Designing a nanobody against a DUF7716 domain-containing protein

The target was a DUF7716 domain-containing protein from Gottfriedia acidiceleris, and the sequence used may represent a single domain of it.

Target sequence: MKNLVELRDLLINTSDFQWNDSLFLPNGEKWDLNSSCYLFDIDELDDNEEIPNFAVENNYCYVLNVADIQDIVVNVKQQRAECSES

The binder was a nanobody of 124 residues, starting from this sequence: QVQLQESGGGLVQPGGSLRLSCAASGRISRLRSMGWFRQAPGKGREFVASIALIDGSIDYTDSVKGRFTISRDNAKNTMYLQMNNLKPEDTATYYCARGVSRFLTRDSSRYDHWGQGTQVTVSS

Modelled complex:
Amino acid sequence: MKNLVELRDLLINTSDFQWNDSLFLPNGEKWDLNSSCYLFDIDELDDNEEIPNFAVENNYCYVLNVADIQDIVVNVKQQRAECSES
Amino acid sequence: QVQLQESGGGLVQPGGSLRLSCAASGRISRLRSMGWFRQAPGKGREFVASIALIDGSIDYTDSVKGRFTISRDNAKNTMYLQMNNLKPEDTATYYCARGVSRFLTRDSSRYDHWGQGTQVTVSS
């Protein structure tokens, strides 16, 4: 249910989201406010997994954690994400 | 769940050295960070050092630069703080913590798992 949301909703309503979730976005395309965000708590992964199966299967890459986005929104702080697939 | 346990604290003379360890029970993702904080009696919790697990980037508070070294042994799932040239003002309870972000931060509110603390006392 809250695993897939639009980036716009995450940015506008950032305090409604769990700060310890990680943000994944579709790899290989330009991101905008309509982009589909996958939110997942990476602490729930199995010991041998780095990213969730949904992200692997749908070509999503890690961008930031929700906590980082909340900091950016409150403190006008900018963070850069690294995606290992490009 | 991740549990953190500090060890290695003790009583030392000024100029002495201690090595603190932070053993983690359970996996800590490379997309997280870790840090050391300290708290002297009657004071707030102060940032000491942090390390990003993905690339080993490190941040130190100014008062410990050149004296303290943070490091990690992935095989032992343990973080270390080597403290050299200790001063009386380093006296505090030292805590290790897991940061929710892969980026370094000095803000203790961005750390969600904490050890119970180990006491370091620097006194002649």
């Amino acid at each position: 249910m809250k695993n897939l949301v639009e980036l716009r909703d995450l940015l506008i309503n950032t305090s409604d989201f769990q700060w310890n979730d990680s943000l994944f976005l579709p790899n290989g395309e330009k991101w905008d406010l309509n982009s589909s965000c996958y939110l997942f708590d990476i602490d729930e992964l199995d010991d041998n997994e780095e990213i969730p199966n949904f992200a692997v299967e749908n070509n999503y890459c890690y961008v930031l954690n929700v906590a980082d986005i909340q900091d950016i929104v409150v403190n006008v702080k900018q963070q850069r994400a690294e995606c290992s697939e490009s | 769940q991740v549990q953190l346990q500090e060890s290695g604290g003790g009583l030392v003379q000024p100029g002495g050295s201690l090595r603190l360890s932070c053993a983690a029970s359970g996996r800590i993702s490379r997309l997280r960070s870790m840090g050391w904080f300290r708290q002297a009696p009657g004071k707030g919790r102060e940032f000491v050092a942090s390390i990003a697990l993905i690339d080993g980037s490190i941040d130190y508070t100014d008062s410990v630069k050149g004296r303290f070294t943070i490091s990690r042994d992935n095989a032992k799932n343990t973080m270390y703080l080597q403290m050299n040239n200790l001063k009386p003002e380093d006296t505090a309870t030292y805590y290790c913590a897991r940061g929710v972000s892969r980026f370094l931060t000095r803000d203790s509110s961005r750390y969600d798992h904490w050890g119970q603390g180990t006491q370091v006392t620097v006194s002649s």

The site on the target comprised helix residues I42, D43, A67, D68 and D71, a strand running from Y62 to N65, and loop residues W19, N20, D41, D47, E50 and I51. Residues are numbered sequentially along each chain, not by an antibody scheme. All structures and binding outcomes described here were computed rather than measured. Each mutant was compared with the parent sequence, meaning the best design up to that point.

After S101Y, in the binder's CDR3 loop, the nanobody was predicted to hold the target more loosely than the parent sequence did. Tyrosine is much bulkier than serine, but neither the starting design nor this mutant could be placed reliably on the target, so no contact explained the result.

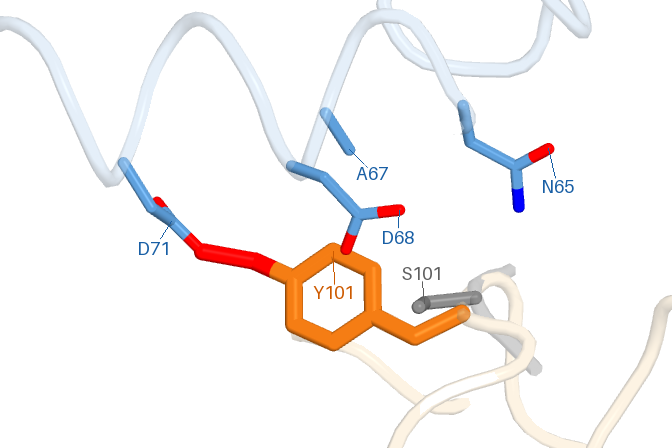
S101Y near target N65, A67, D68 and D71, with the old side chain in gray, the new one in orange and target residues in blue. Only one of the repeated predictions is pictured each time, with dashes for its possible hydrogen bonds; the text goes by what most predictions agree on, which may be fewer bonds.

The predicted outcome of R30S in CDR1, with V100L and R102G in CDR3, was a loss of engagement. Removing two arginines may have reduced attraction to this acidic target, although the binder's position remained uncertain.

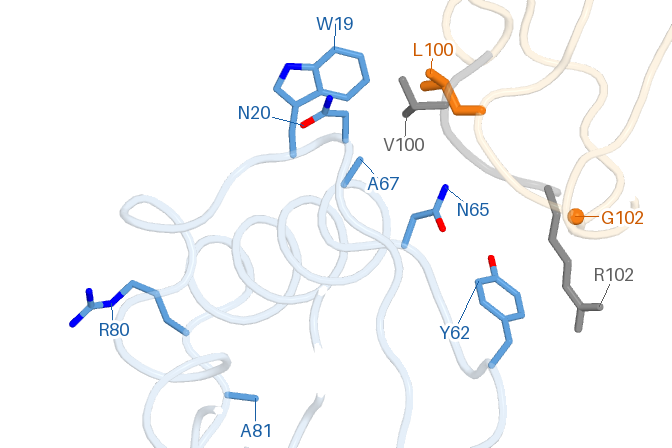
V100L and R102G, with target residues including W19, Y62, N65 and A67.

Comparing the CDR3 mutations R98S, S109D and D112N with the parent sequence gave the predicted advantage to the parent. Together they made the loop less positive, but without a dependable model of the complex their effects could not be traced.

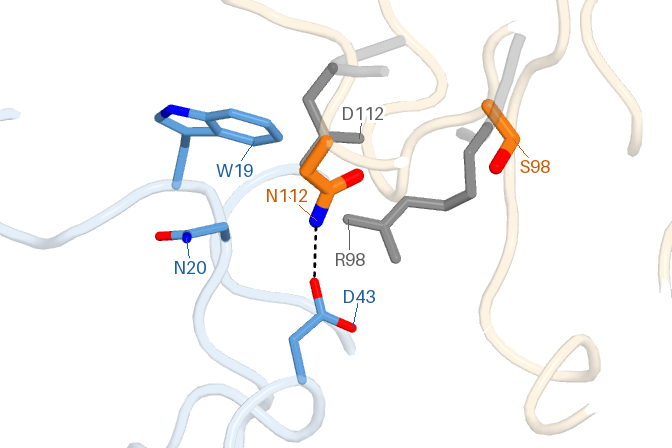
D112N and R98S beside target W19, N20 and D43.

The outcome of R27F in CDR1 and R110F in CDR3 was a computed loss of binding. Two positive side chains became aromatic rings, and again no trustworthy arrangement emerged. The starting design remained the parent sequence.

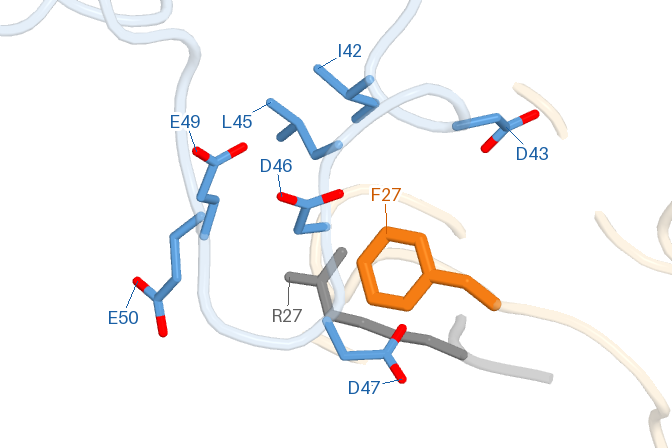
R27F, with target residues including I42, D46, D47 and E50.

After S101G, the binder was predicted to hold on far more tightly, and the mutation was carried forward. The complex could now be modelled with some confidence, yet the new glycine only grazed target N65, A67 and D68. The benefit was therefore probably indirect. Glycine takes little room and allows unusual backbone angles, which in this sequence may have helped CDR3 settle against the target.

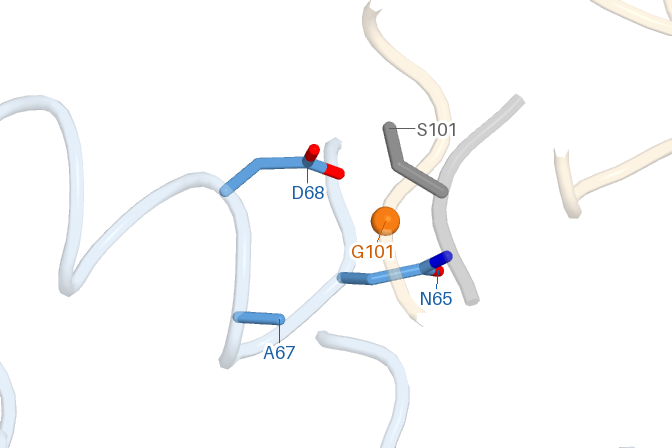
S101G beside target N65, A67 and D68.

L31F in CDR1 and T105R in CDR3 brought an improvement in predicted engagement. The phenylalanine kept the leucine's contacts with target I42 and Y62 and its backbone hydrogen bond to N65, while also reaching I51. The threonine had made no lasting contact, whereas the arginine formed a salt bridge with target D71. Fuller hydrophobic packing and a new charge pair could each have helped, despite the loss of a hydrogen bond from binder R110 to target Q70. Both mutations were kept.

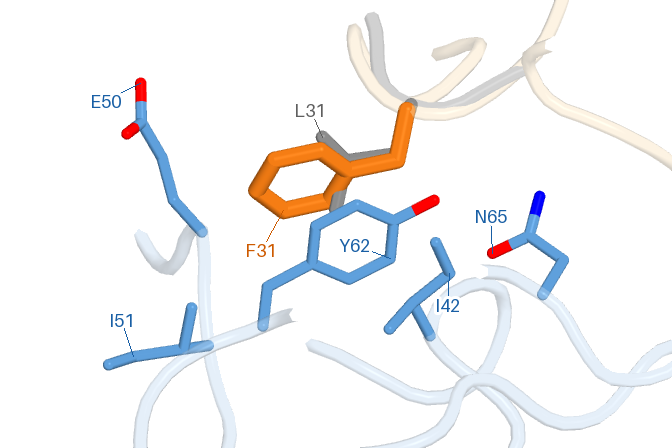
L31F among target I42, E50, I51, Y62 and N65.

Against a mutant carrying R32Y, G101S and R102A, the parent sequence had a large predicted advantage. In CDR1, R32 had formed salt bridges with target D41 and D43 and a hydrogen bond to the backbone of N20. Tyrosine still lay against target I42 but replaced those polar links with a hydrogen bond to D43. Binder A102 stayed on target Y62 but lost the backbone bond to D68, and binder F31 lost its bond to target N65. New links from binder S101 and R105 to target D68 evidently did not compensate.

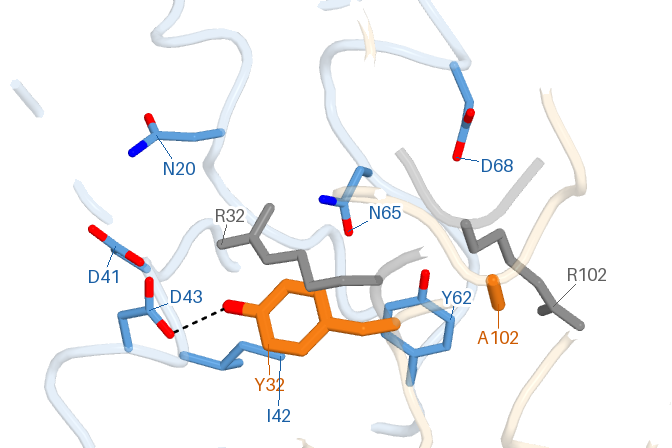
R32Y and R102A, with target residues including D41, D43, Y62 and D68.

R102Y with S109W resulted in a loss of predicted binding. The tryptophan rested against target W19, which the serine had only brushed. The tyrosine kept the backbone hydrogen bond to target D68 but gave up the arginine's contact with Y62, along with its charge. That may have outweighed the added packing, though neither mutation was tested alone.

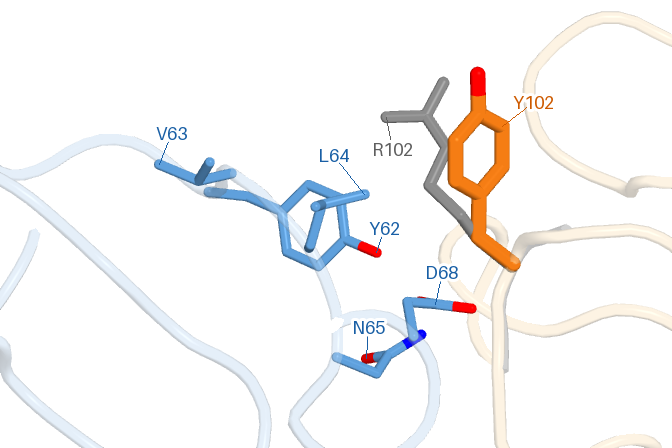
R102Y beside target Y62 to N65 and D68.

After R110E alone, the binder was expected to hold the target far more loosely than the parent sequence did. The arginine had lain against target W19, donated a hydrogen bond to the backbone of A67 and paired with D71. With glutamate, the binder could no longer be placed reliably. In this parent, losing those contacts and bringing a negative charge toward an aspartate was apparently too costly.

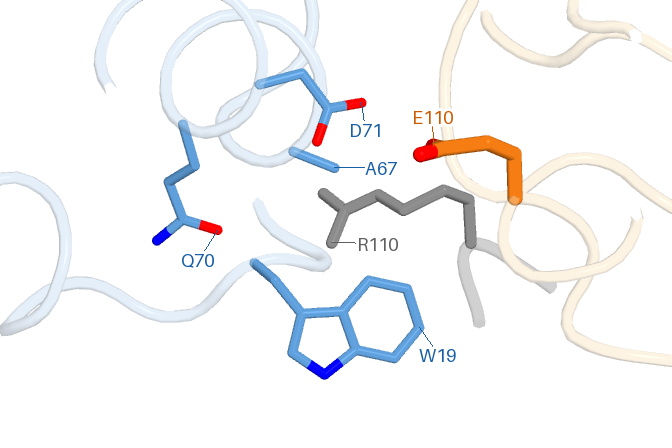
R110E near target W19, A67, Q70 and D71.

The outcome of G101S, R110E and D112N together was a predicted improvement, and this mutant became the parent sequence. The restored serine formed a hydrogen bond with target D68. The asparagine kept the aspartate's contact with target W19 and added a hydrogen bond to N20. Elsewhere, binder R98 gained a hydrogen bond to target N20, binder R105 a salt bridge to target D68, and binder R27 a backbone bond to target D47. Binder F31 drew away from target I51, and binder F103 lost a backbone bond to target D68.

Binder E110 itself sat unfavorably close to target D71. Since R110E alone had been so damaging, its companions presumably compensated, perhaps partly because D112N removed a nearby negative charge. A mutation's effect can depend heavily on the sequence around it.

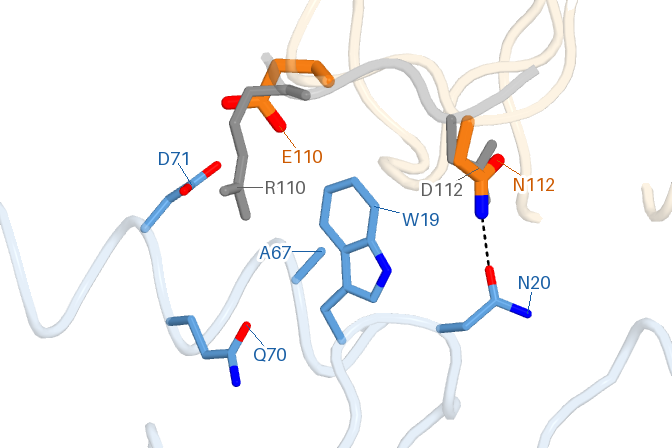
R110E and D112N with target W19, N20, A67, Q70 and D71.

Setting S29K and N112F against the parent sequence gave a large predicted advantage to the parent. In CDR1, the lysine kept the serine's contact with target I42 and reached L45 and the backbones of D46 and E49. The phenylalanine stayed on target W19 but could not hydrogen bond to N20. Binder R98 also lost target N20, and binder R105 lost its salt bridge to target D68. The established polar network seems to have been worth more than the new contacts.

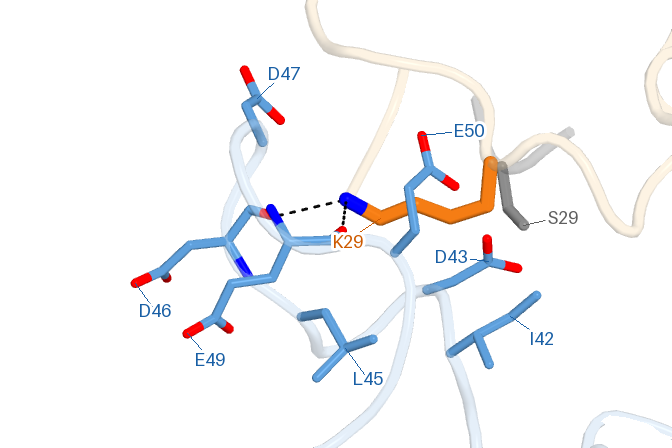
S29K, with target residues including I42, L45, D46 and E49.

The outcome of R27N, R102F and N112Y was a large computed loss of binding. Binder N27 stayed against target D47 but bonded to the backbones of D46 and E49 instead, while binder F102 reproduced the arginine's contacts. The tyrosine bonded to target D43 in place of N20, and the link from binder R98 to target N20 vanished again. Either that disruption or the removal of two positive charges could have been responsible.

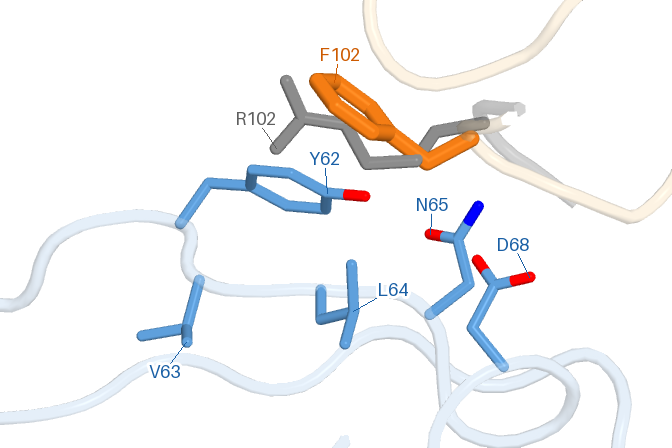
R102F alongside target Y62 to N65 and D68.

After G26N, S29G and F103L, the modelled hold on the target was far looser than the parent's. Binder position 26 only skimmed target D47 before and after. The glycine at 29 lost steady contact with target I42. In CDR3, F103 had rested on target L64 and D68, whereas leucine scarcely reached D68. Thinner packing in both loops was a plausible cause.

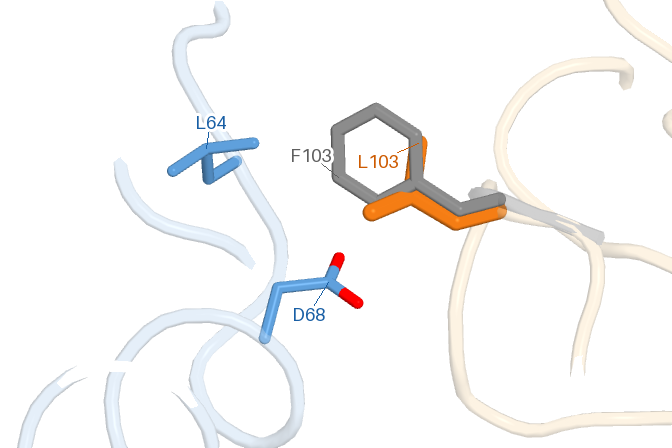
F103L beside target L64 and D68.

For predicted engagement, S29A alone was a large loss. Alanine still touched target I42, and the visible difference was the loss of the backbone hydrogen bond from binder R27 to target D47. The contacts only partly explained so large an effect. The serine hydroxyl may have helped shape CDR1, which would also fit the poor results of the mutants carrying lysine or glycine here.

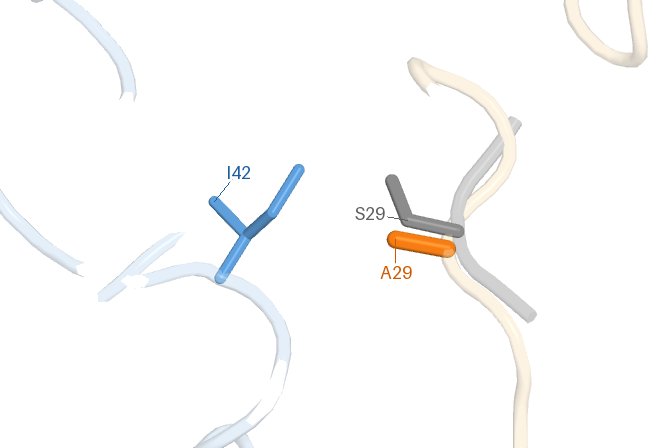
S29A next to target I42.

Between R32Y with E110R and the parent sequence, the predicted advantage went to the parent. The restored arginine at 110 regained target W19, A67 and D71. However, the tyrosine only brushed the patch where binder R32 had paired with target D41 and D43. Binder R98 and N112 also lost their bonds to target N20, and binder S29 left target I42. Both mutants containing R32Y thus fared worse, suggesting that this acidic patch preferred a positive side chain.

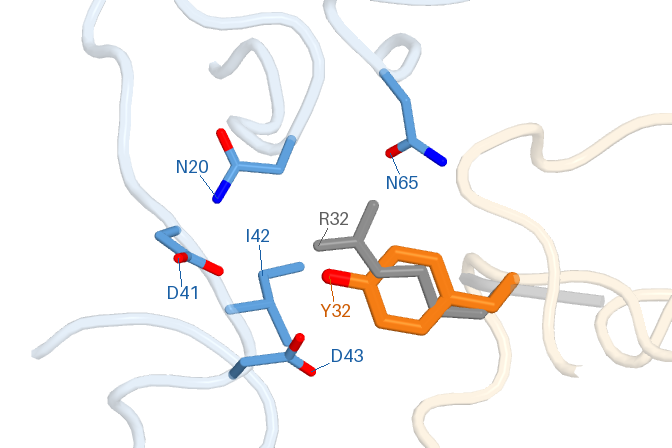
R32Y among target N20, D41, I42, D43 and N65.

V100T produced a large loss of predicted binding. Threonine resembles valine in shape but has a hydroxyl in place of a methyl group. It kept the contact with target W19 and the backbone hydrogen bond to N65 but no longer sat against A67, and binder R98 lost its bond to target N20. The likely explanation was that a polar group suited this nonpolar spot poorly.

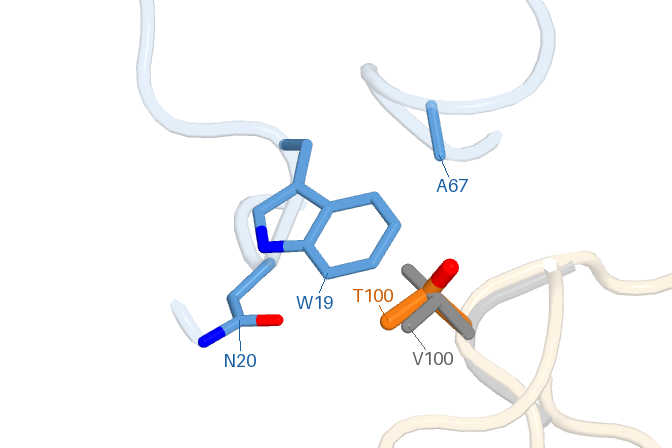
V100T beside target W19, N20 and A67.

After R32G, V100I and R102Q, the binder was predicted to hold on far more loosely than the parent sequence, and its position became uncertain. The mutations removed the arginine that paired with target D41 and D43, enlarged the side chain against target W19 and A67, and replaced the arginine lying along target Y62 and L64. Their separate costs could not be resolved.

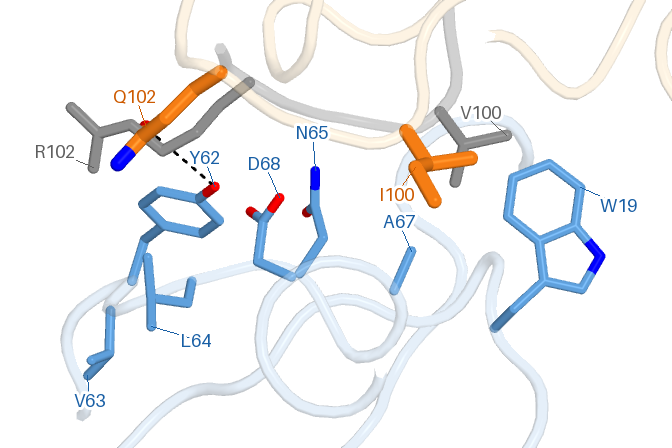
V100I and R102Q, with target residues including W19, Y62, L64 and A67.

The best design overall carried L31F, T105R, R110E and D112N, with position 101 back at its original serine. It was predicted to bind far better than the starting design, and its modelled interface was moderately confident.

Final sequence: QVQLQESGGGLVQPGGSLRLSCAASGRISRFRSMGWFRQAPGKGREFVASIALIDGSIDYTDSVKGRFTISRDNAKNTMYLQMNNLKPEDTATYYCARGVSRFLRRDSSEYNHWGQGTQVTVSS

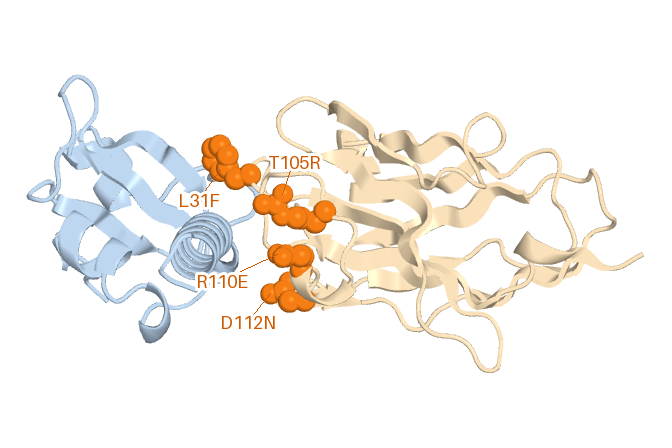
The whole final complex, with the target in pale blue, the binder in pale orange and side chains that differ from the start as orange spheres.

The predictions favored a binder that met this target's acidic residues with arginines and covered the hydrophobic patches between them. In CDR1, that meant R32 against target D41 and D43, R30 against target E50, and R27 along target D47. It also meant a large hydrophobic residue at 31, here phenylalanine, on target I42 and Y62, and serine at 29, where even alanine was costly.

In CDR3, they favored nonpolar valine at 100 against target W19 and A67, a small residue at 101, and R102 and F103 lying along the target's strand. Binder R98 paired with target D43, and binder R105 with target D68 and D71, while a neutral asparagine at 112 joined R98 in bonding to target N20. Backbone hydrogen bonds tied binder positions 31 and 100 to target N65, and position 102 to target D68. Single mutations supported the choices at 29 and 100 most directly, whereas most other preferences were inferred from combined mutations and contacts.

The predictions generally disfavored removing interface arginines, making binder position 100 polar, or trading the hydrogen bonds to target N20 for an aromatic residue at 112. Glutamate at binder position 110 was tolerated only alongside S101 and N112, so they gave no support for placing an acid near target D71 on its own.